Mutating an antibody Fv against an Acinetobacter baumannii LprI family protein

The target, a lysozyme inhibitor LprI family protein from Acinetobacter baumannii (possibly a single domain of it): MGIVSQNIDSPTNPVRFKLKEAQRAWIQYKEKDCQFQSSPVLKGSLYPFVHNACLVEKTENRIKELQDMQECRSGNEPGCL

The starting Fv, with its heavy-chain and light-chain variable domains: VH: EVQLQQSGPELVKPGASVKISCKTSGYTSTRYVEYWVKQSLGKSLEWIGGNYPVLGIITYKQFFKGKATLTVDKSSSTAYMELRSLTSEDSAVYYCARIDLDGGLLFFFWGQGTSVTVSS VL: DIVMTQSQKFMSTSVGDRVSVTCKSSQNVNSELAWYQQKPGQSPKALIYSTSTRYSGVPDHFTGSGSGTDFTLTISNVQSADLAEYFCQQHFDLTLTFGGGTKLEIK

Computed backbone of the complex, before any changes:
Amino acid sequence: MGIVSQNIDSPTNPVRFKLKEAQRAWIQYKEKDCQFQSSPVLKGSLYPFVHNACLVEKTENRIKELQDMQECRSGNEPGCL
Amino acid sequence: EVQLQQSGPELVKPGASVKISCKTSGYTSTRYVEYWVKQSLGKSLEWIGGNYPVLGIITYKQFFKGKATLTVDKSSSTAYMELRSLTSEDSAVYYCARIDLDGGLLFFFWGQGTSVTVSS
Amino acid sequence: DIVMTQSQKFMSTSVGDRVSVTCKSSQNVNSELAWYQQKPGQSPKALIYSTSTRYSGVPDHFTGSGSGTDFTLTISNVQSADLAEYFCQQHFDLTLTFGGGTKLEIK
């Protein structure tokens, strides 16, 4: 990710590790939530389409969120949170 | 809340084309199917074709391939169906409809219908 | 495409009666079936989806049942306002096909 590529890992700066853990949790959330959102069409040919549309939407939103974090921190602006 | 507003009635001659619009307003899910339905007088509802916009997929019932063309203008939240080479058998009320999926529920929305009358 | 069949085109009933509208699919649609009510000159209105889940604002005298290929909409204690045509639709497959409809007439 862009934020990870701009940080130097060190024993006292676990930013890359914490981001990696956040992404693992987000992947599980994405999968479970999209199963939930698609549950009314479960087992039909419509399910893969609705489920994949959900995954695309969540992934695009997450990419934008990470890009916003990278832009904010690159500008060294107070209140980036 | 969510409303689908269709363009007004069409009275046209055989061989012409018409383009029906369907504008969505109000809050909607991004997870939806949008589709079109034909209802001739005293007859059942016929599924014409559908649009799965997040995936960019459009499907048609075989009978309506070549008759109907579905398009979407995302910037105006407006879907279109063009019917070409009209005959008297195309005279019907045409509906746009949506099924939105949100929070594990389904939400059903229908336009008010557009009457198309083909006569000489 | 999945063919949805409503074998009864017309049904006559009286206020207060119980009526069952049936729908059969040409293949297993699991529980992914909706019921619509359409009154003359109006767009269809959803009553039930996923076989038995009542849509918001729908009176509880409409109930849905069935699974697989055989589905039923039951209207208990029929009201005069229930004069309408009733359609099933499967939401299992991409091609969202409808049944032929059943007109309910109130005596």
């Amino acid at each position: 990710m862009g934020i990870v590529s701009q940080n130097i890992d060190s024993p006292t700066n676990p930013v890359r590790f914490k981001l990696k853990e956040a992404q693992r949790a987000w992947i599980q959330y994405k999968e479970k939530d999209c199963q939930f959102q698609s549950s009314p069409v479960l087992k039909g040919s419509l399910y893969p389409f609705v489920h994949n549309a959900c995954l695309v939407e969540k992934t695009e939103n997450r990419i934008k969120e990470l890009q916003d974090m990278q832009e904010c921190r690159s500008g060294n602006e107070p209140g980036c949170l | 809340e969510v409303q689908l507003q269709q363009s007004g009635p069409e009275l046209v001659k055989p061989g012409a084309s018409v383009k029906i619009s369907c504008k969505t307003s109000g809050y909607t899910s991004t997870r939806y199917v949008e589709y079109w339905v034909k209802q001739s007088l005293g007859k059942s509802l016929e599924w014409i074709g559908g649009n799965y916009p997040v995936l960019g997929i459009i499907t048609y019932k075989q009978f309506f391939k070549g008759k109907a063309t579905l398009t979407v203008d995302k910037s105006s939240s407006t879907a279109y169906m063009e019917l070409r080479s009209l005959t008297s058998e195309d005279s019907a009320v045409y509906y746009c409809a949506r099924i939105d999926l949100d929070g594990g529920l389904l939400f059903f929305f229908w336009g008010q219908g557009t009457s198309v009358t083909v006569s000489s | 495409d999945i063919v949805m069949t409503q074998s009864q085109k017309f049904m006559s009933t009286s206020v207060g009666d119980r009526v069952s509208v049936t729908c059969k699919s040409s293949q297993n649609v699991n529980s992914e079936l909706a019921w619509y009510q359409q009154k003359p000159g109006q767009s269809p209105k959803a009553l039930i989806y996923s076989t038995s889940t009542r849509y918001s604002g729908v009176p509880d005298h409409f109930t849905g049942s069935g699974s697989g290929t055989d589905f039923t909409l039951t209207i208990s204690n029929v009201q005069s306002a229930d004069l309408a045509e009733y359609f099933c639709q499967q939401h299992f497959d991409l091609t969202l096909t409808f049944g032929g409809g059943t007109k309910l007439e109130i005596k």

The site on the target is a loop, P40 to S45, with helical residues on either side: F36 to S39 before it and one face of L46 to E60 after it. Numbering is sequential along each chain and follows no antibody scheme. Every structure and binding effect here is computed, and nothing is measured.

Each mutant is compared with the parent sequence, meaning the best design so far. The starting Fv is the first parent, and it cannot be placed reliably on the target.

1. Heavy-chain G104S (CDR-H3) with light-chain F92R (CDR-L3) may render the binder less potent than the parent sequence. One mutation adds a small polar side chain, and the other trades an aromatic ring for a positive charge. Neither parent nor mutant has a dependable pose, so contacts cannot explain the difference. Both mutations are dropped.

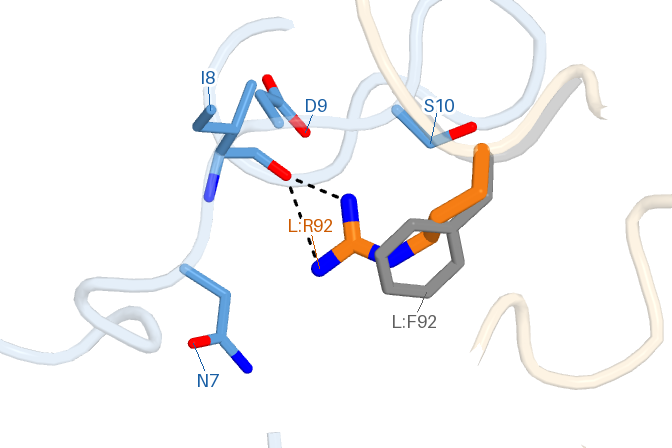
Light-chain F92R near target N7, I8, D9 and S10, with the old binder laid onto the new pose; in the close-ups the old side chain is gray, the new one orange and the target's residues blue. Throughout, dashed lines are the polar contacts of just the one model drawn; the text follows the consensus of the predictions, so the two can differ.

2. I'd call heavy-chain T30Y (CDR-H1) with light-chain E32Y (CDR-L1) a predicted winner for binding. The Fv now takes a definite position on the target. Heavy-chain Y30 lies along target A53, V56, E57 and E60 and hydrogen-bonds to E60. Light-chain Y32 covers target P40, V41 and L42 and hydrogen-bonds to the L42 backbone. Tyrosine plausibly suits both spots because its ring covers nonpolar surface while its hydroxyl can reach a polar partner. The credit cannot be divided, and the double mutant becomes the parent sequence.

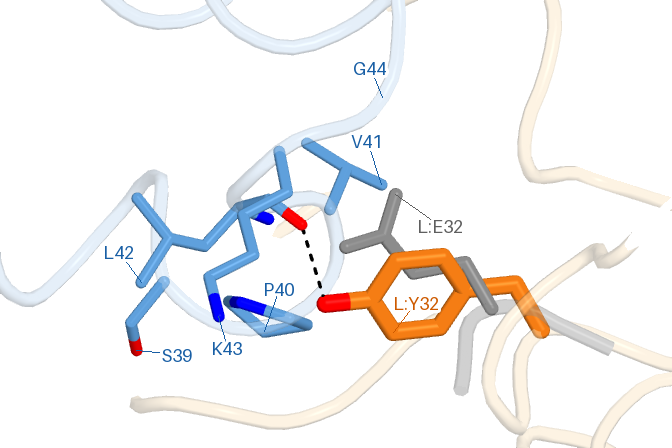
Light-chain E32Y beside target residues S39 to G44.

3. Following heavy-chain R31N in CDR-H1, the binder is predicted to bind more weakly. In the parent, R31 rests against target Q37 and C54 and forms a salt bridge with target E57. Asparagine is shorter and neutral, so it cannot keep that charge pair, which may be why the mutant's placement becomes uncertain. R31 stays.

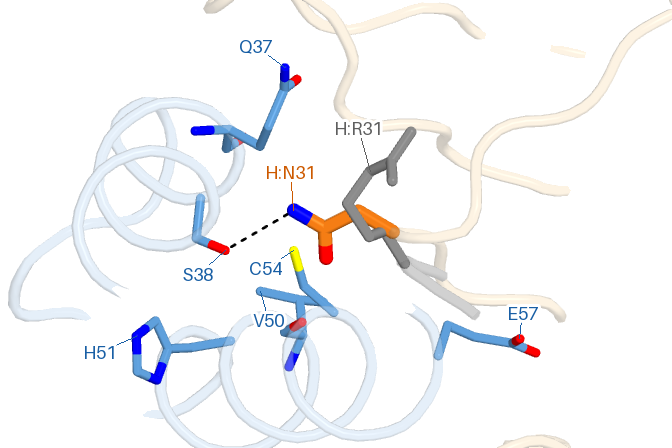
Heavy-chain R31N with target Q37, S38, V50, H51, C54 and E57.

4. For heavy-chain R31H, the computed consequence is that binding worsens greatly. Again no reliable pose remains. Histidine is mostly uncharged at neutral pH and lacks arginine's reach, so both this mutant and R31N suggest that target E57 calls for a long, positive partner. The contacts do not show why histidine fares worse than asparagine. The parent sequence is unchanged.

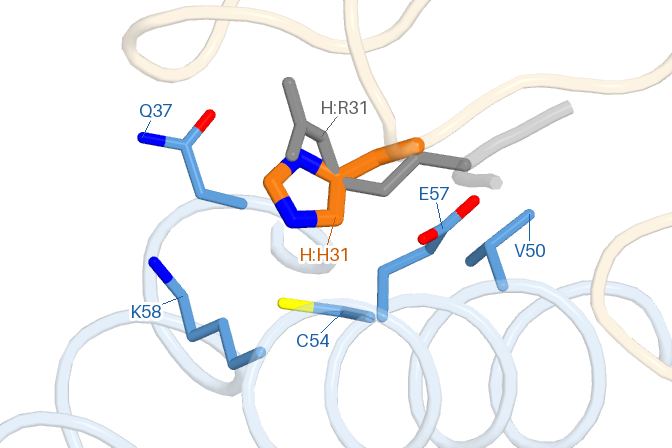
Heavy-chain R31H with target Q37, V50, C54, E57 and K58.

5. Heavy-chain S29M (CDR-H1) and L101V (CDR-H3) together may leave the binder less potent than its parent. S29 only grazes target E57, whereas L101 sits on a hydrophobic patch made of target P40, V41 and V50. The shorter valine may not span that patch, or methionine may crowd CDR-H1. The mutant's pose is too uncertain to tell, and neither mutation is kept.

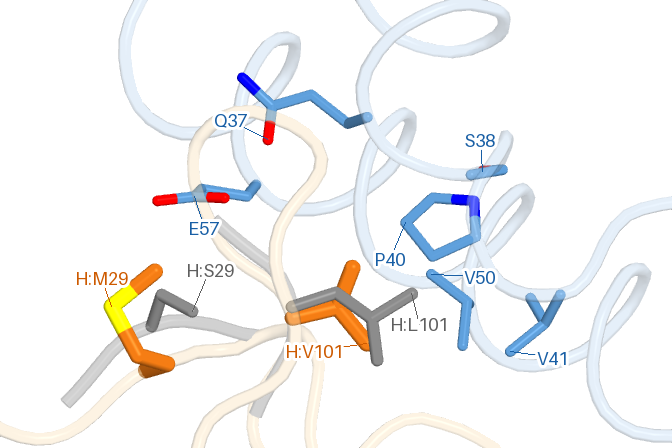
Heavy-chain L101V and S29M with target Q37, S38, P40, V41, V50 and E57.

6. The combination of heavy-chain Y30L, heavy-chain L55M (CDR-H2) and light-chain F92K looks like a loser for predicted binding. Leucine lacks the hydroxyl that Y30 offers target E60. Methionine replaces a leucine nestled against target F49 and N52. Lysine replaces a ring lying over target K43 and G44, at a position whose backbone hydrogen-bonds to that of target S45, and could bring like charges together at K43. Any of these might unsettle the pose, which is no longer well defined. The mutant is set aside.

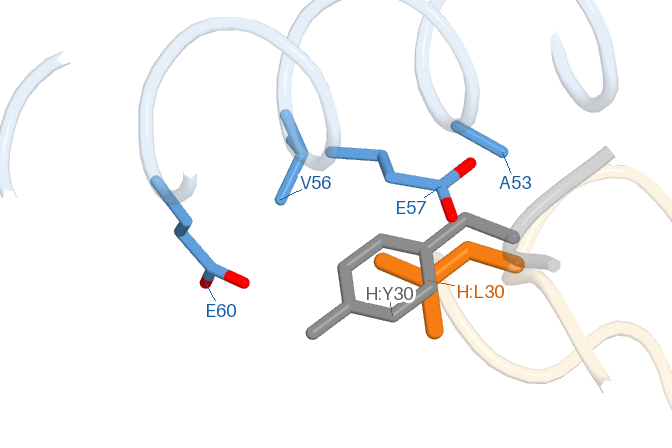
Heavy-chain Y30L with target A53, V56, E57 and E60.

7. With heavy-chain R31L and light-chain L94M (CDR-L3), the binder is expected to bind more weakly. Leucine cannot form the salt bridge to target E57, which fits the earlier losses at heavy-chain position 31. Light-chain L94, which contacts target F49 and makes a backbone hydrogen bond to target S45, changes too and may share the blame. The mutant cannot be positioned with confidence, and the parent stands.

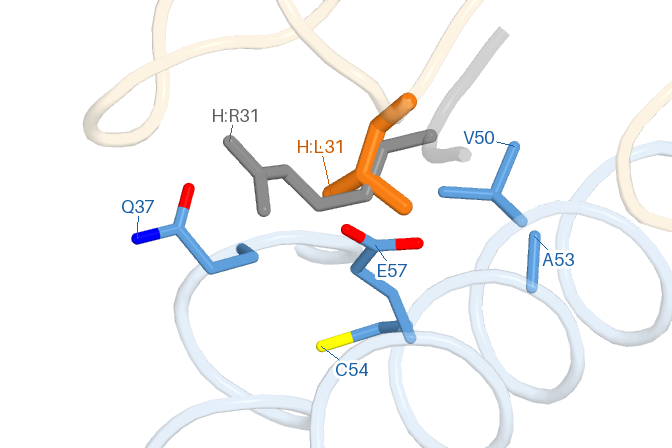
Heavy-chain R31L with target Q37, V50, A53, C54 and E57.

8. Light-chain F92N and L96I, both in CDR-L3, come next: modelled binding worsens sharply, and the pose becomes doubtful. Asparagine can in principle keep the backbone hydrogen bond to target S45, but it offers much less surface to target K43 and G44 than phenylalanine does. L96 only brushes target L46, though a branch closer to the backbone could alter the shape of the CDR. The two effects are not separated, and both mutations are discarded.

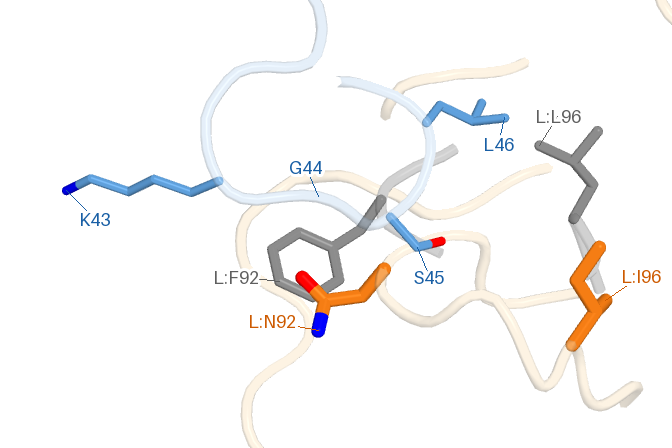
Light-chain F92N and L96I with target K43, G44, S45 and L46.

9. Heavy-chain G104I may make the binder less potent than the parent sequence. G104 passes lightly by target F36, Q37 and P40, but adding a hydrophobic side chain there leaves the Fv without a settled position. Perhaps there is little room, or CDR-H3 needs a backbone conformation that glycine adopts easily. Either reading also fits the mutant that contained G104S. Glycine is retained.

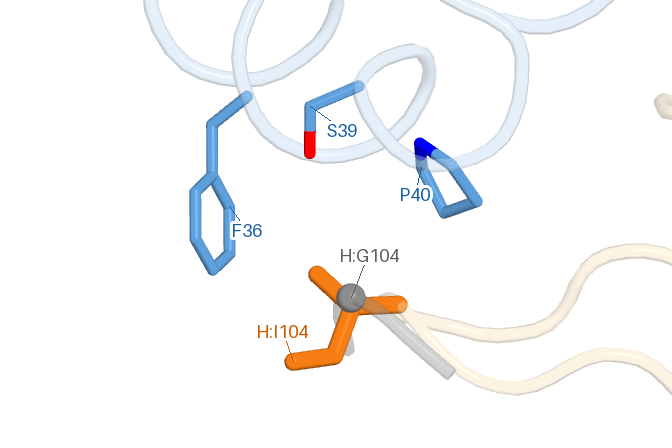
Heavy-chain G104I with target F36, S39 and P40.

10. I'd call heavy-chain Y30F and R31Y with light-chain H91L (CDR-L3) a heavy loser for predicted binding. Phenylalanine keeps the ring at heavy-chain position 30 but not the hydroxyl for target E60, and tyrosine at 31 has no charge for target E57. Light-chain H91 has only marginal contact with target V41 and L46. Giving up both glutamate interactions at once is a plausible cause, though no mutation is isolated and the new pose is unreliable. None is carried forward.

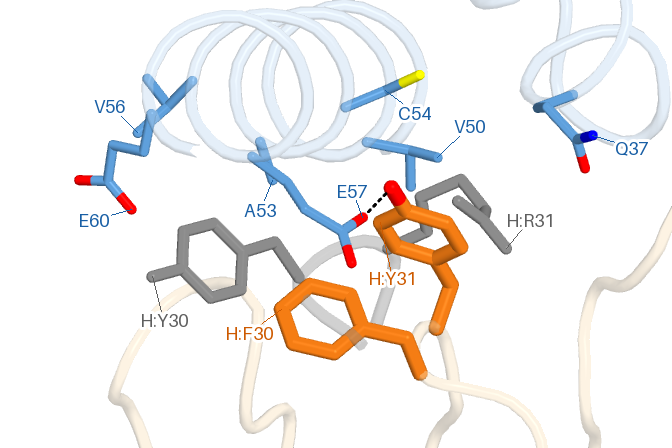
Heavy-chain R31Y and Y30F with target Q37, V50, A53, C54, V56, E57 and E60.

11. After heavy-chain D102R (CDR-H3) and light-chain L94F, the binder is predicted to bind far more weakly. D102 just reaches target Q37, and arginine reverses its charge while adding bulk. Phenylalanine may be too large for the space L94 occupies beside target S45 and F49. With no trustworthy placement for the mutant, these remain guesses, and the parent sequence is kept.

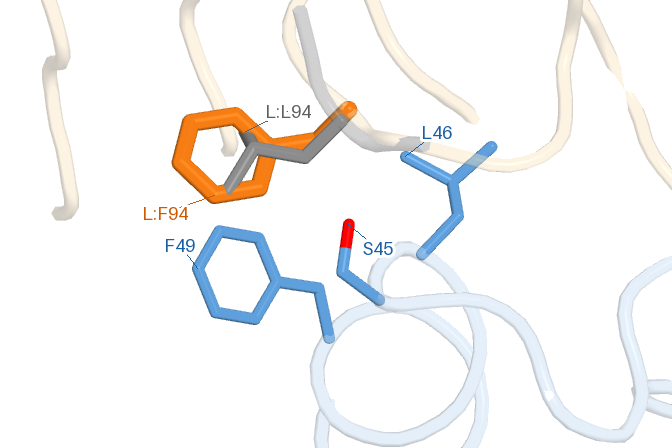
Light-chain L94F with target S45, L46 and F49.

12. Under heavy-chain Y30D, V54I (CDR-H2) and D102A, computed binding worsens by a wide margin. Aspartate removes the ring at position 30 and puts a negative charge where target E57 and E60 would probably repel it. Isoleucine enlarges a valine that already meets target A53 and V56, while alanine removes a carboxylate with little target contact. Repulsion is an appealing explanation, but the mutant changes three residues and has no clear pose. It is dropped.

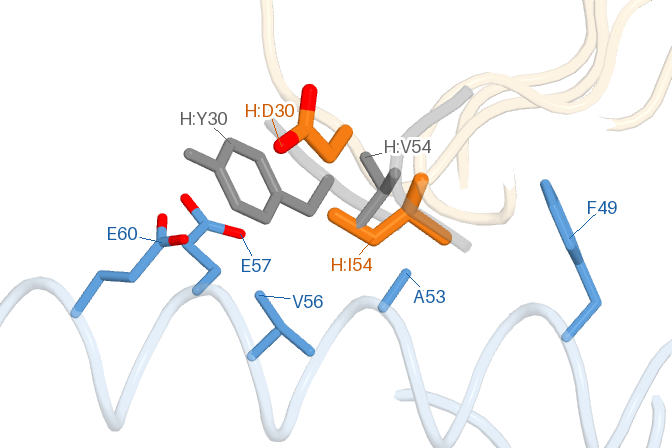
Heavy-chain V54I and Y30D with target F49, A53, V56, E57 and E60.

13. Heavy-chain Y30N and L101R with light-chain L94M may render the binder much less potent than its parent. Asparagine is too small to cover the stretch of target helix that Y30 does. Arginine brings a charge to the nonpolar target patch of P40, V41 and V50, and methionine again replaces the leucine next to target F49. The pose is unresolved, no single cause can be named, and the parent remains.

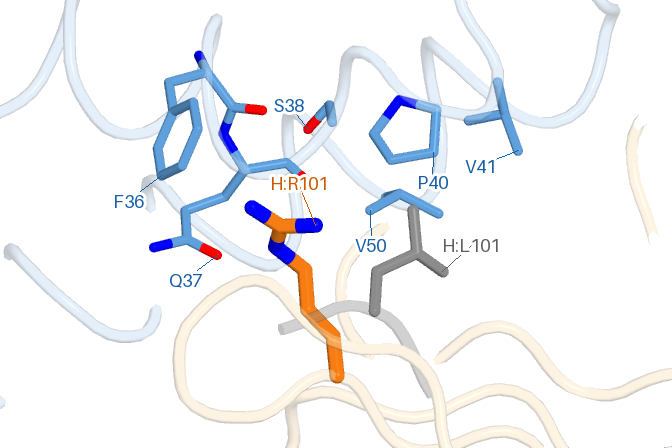
Heavy-chain L101R with target F36, Q37, S38, P40, V41 and V50, the mutant laid onto the earlier design's pose.

14. Light-chain L96F counts as a predicted loser for binding. L96 makes only glancing contact with target L46, yet the larger ring leaves the Fv's placement in doubt. So slight a contact does not explain the loss. This part of CDR-L3 usually lies against the heavy chain, so a change of shape might disturb the Fv itself, as could also be true of L96I. Leucine stays.

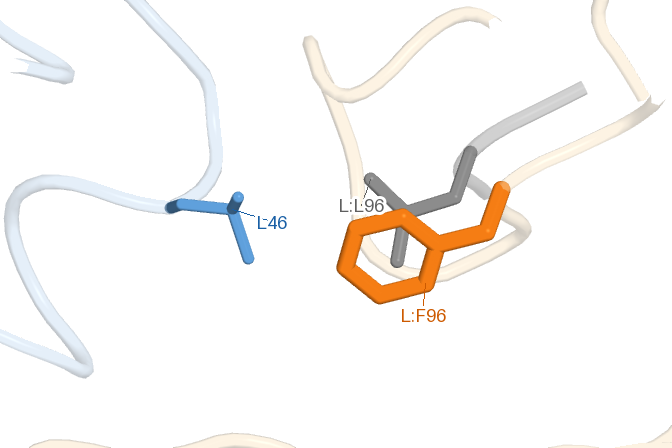
Light-chain L96F with target L46.

15. Following heavy-chain R31H and L101E with light-chain L96R, the binder is expected to bind much more weakly. R31H, which gives up the salt bridge to target E57, already produces a large predicted loss alone. The other mutations put charges where leucines face target P40, V41, V50 and L46. That is chemically unpromising, but their own cost cannot be read from this mutant, which lacks a credible pose. All three are rejected.

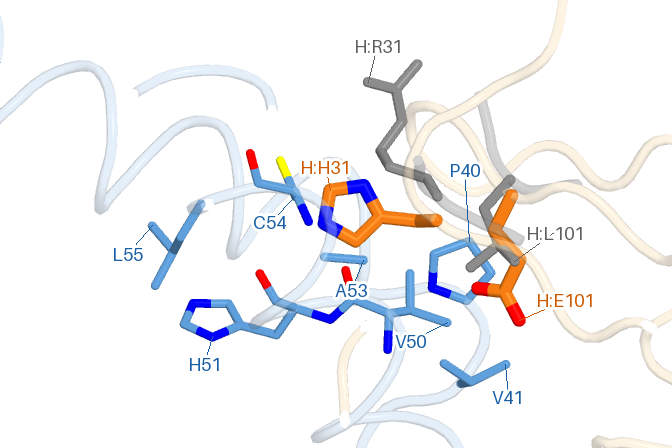
Heavy-chain L101E and R31H with target P40, V41, V50, H51, A53, C54 and L55, the mutant laid onto the earlier design's pose.

16. For heavy-chain D102E with G104M, the prediction is that binding worsens. Both parent residues only skim the target, near Q37. Glutamate keeps the charge and adds length, while methionine puts a long side chain where there was none. The loss, and the uncertain pose that comes with it, agree with a preference for glycine at 104, though D102E may contribute. The parent sequence holds.

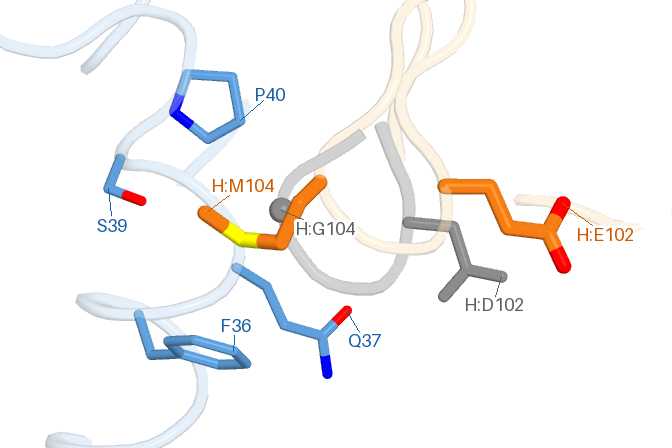
Heavy-chain G104M and D102E with target F36, Q37, S39 and P40.

17. Heavy-chain Y52F (CDR-H2) with light-chain N30S (CDR-L1) and D93E (CDR-L3) may render the binder far more potent than the parent sequence. Heavy-chain Y52 hardly meets target F49, whereas F52 settles against both L46 and F49. Removing the hydroxyl plausibly lets the ring sit closer to these nonpolar side chains.

Light-chain N30 grazes target L42 and K43, and S30 grazes only K43. Light-chain E93 gives up the hydrogen bond D93 makes to target S45 and keeps faint contact with S45 and L46. Nearby, light-chain Y32 trades its packing against target L42 for packing against K43 and gains a hydrogen bond to the K43 backbone. The gain belongs to the set, since no mutation is tested alone, and all three enter the parent sequence.

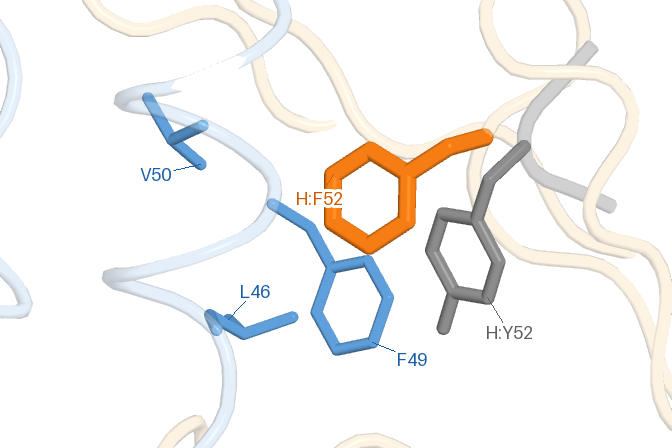
Heavy-chain Y52F with target L46, F49 and V50.

18. I'd call light-chain H91Y a winner for modelled binding. H91 only brushes target V41 and L46, while the larger tyrosine ring presses against V41. Elsewhere, heavy-chain L101 gains contact with target S38, and light-chain L94 now leans on target S45 in place of its backbone hydrogen bond there. Fuller coverage of V41 is a likely reason for the gain. This need not extend to any hydrophobic residue, since H91L appears only in a mutant that fares badly. H91Y is kept.

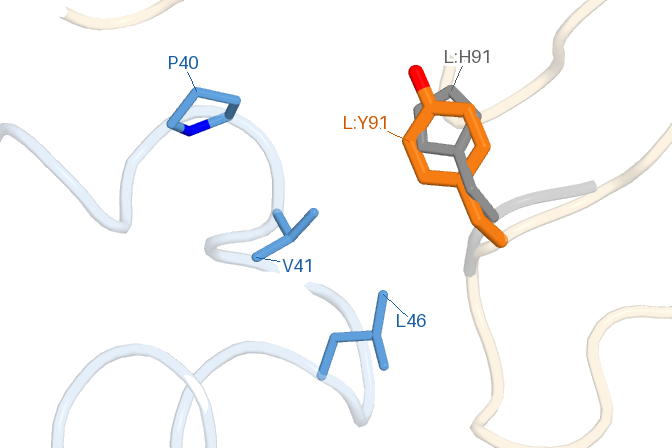
Light-chain H91Y with target P40, V41 and L46.

The best design overall carries heavy-chain T30Y and Y52F and light-chain N30S, E32Y, H91Y and D93E. It is predicted to bind far better than the starting Fv, and its modelled interface is a confident one.

The final sequence: VH: EVQLQQSGPELVKPGASVKISCKTSGYTSYRYVEYWVKQSLGKSLEWIGGNFPVLGIITYKQFFKGKATLTVDKSSSTAYMELRSLTSEDSAVYYCARIDLDGGLLFFFWGQGTSVTVSS VL: DIVMTQSQKFMSTSVGDRVSVTCKSSQNVSSYLAWYQQKPGQSPKALIYSTSTRYSGVPDHFTGSGSGTDFTLTISNVQSADLAEYFCQQYFELTLTFGGGTKLEIK

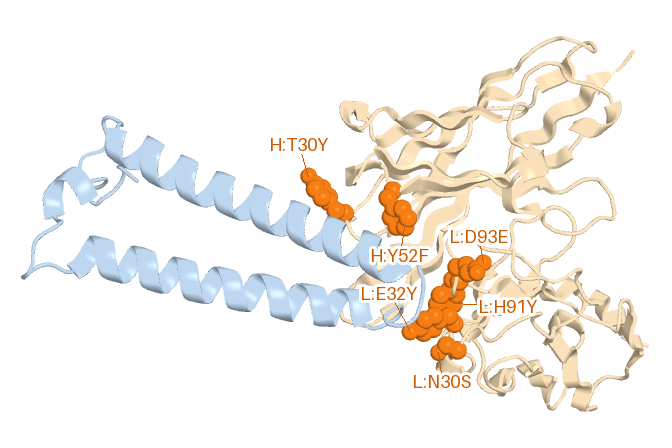
The whole final complex, with the target in pale blue, the binder in pale orange and the side chains that differ from the start as orange spheres.

At the target's acidic helix face, the predictions favor tyrosine at heavy-chain 30, lying along the helix and hydrogen-bonding to target E57 and E60, and arginine at heavy-chain 31, paired with E57. The case for arginine is the more direct, because single mutations isolate it.

Across the hydrophobic middle of the site, they favor nonpolar side chains. Heavy-chain F52, L55 and I57 and light-chain L94 gather around target F49, with F52 and L94 also reaching target L46, and heavy-chain V54 meets target V56. Heavy-chain L101 spans target P40, V41 and V50, joined by heavy-chain L106 at P40 and light-chain Y91 at V41.

Along the target loop, they favor aromatic residues combined with hydrogen bonds to the target's backbone. Light-chain Y32 bonds to target L42 and K43, and light-chain F92 covers target K43 and G44 while pairing backbone to backbone with S45.

The predictions argue against replacing heavy-chain R31, adding a side chain at heavy-chain G104 or enlarging light-chain L96. With less certainty, because these changes come only in combinations, they also disfavor losing the tyrosine at heavy-chain 30, putting a charge at heavy-chain 101 and exchanging light-chain F92 for a polar residue.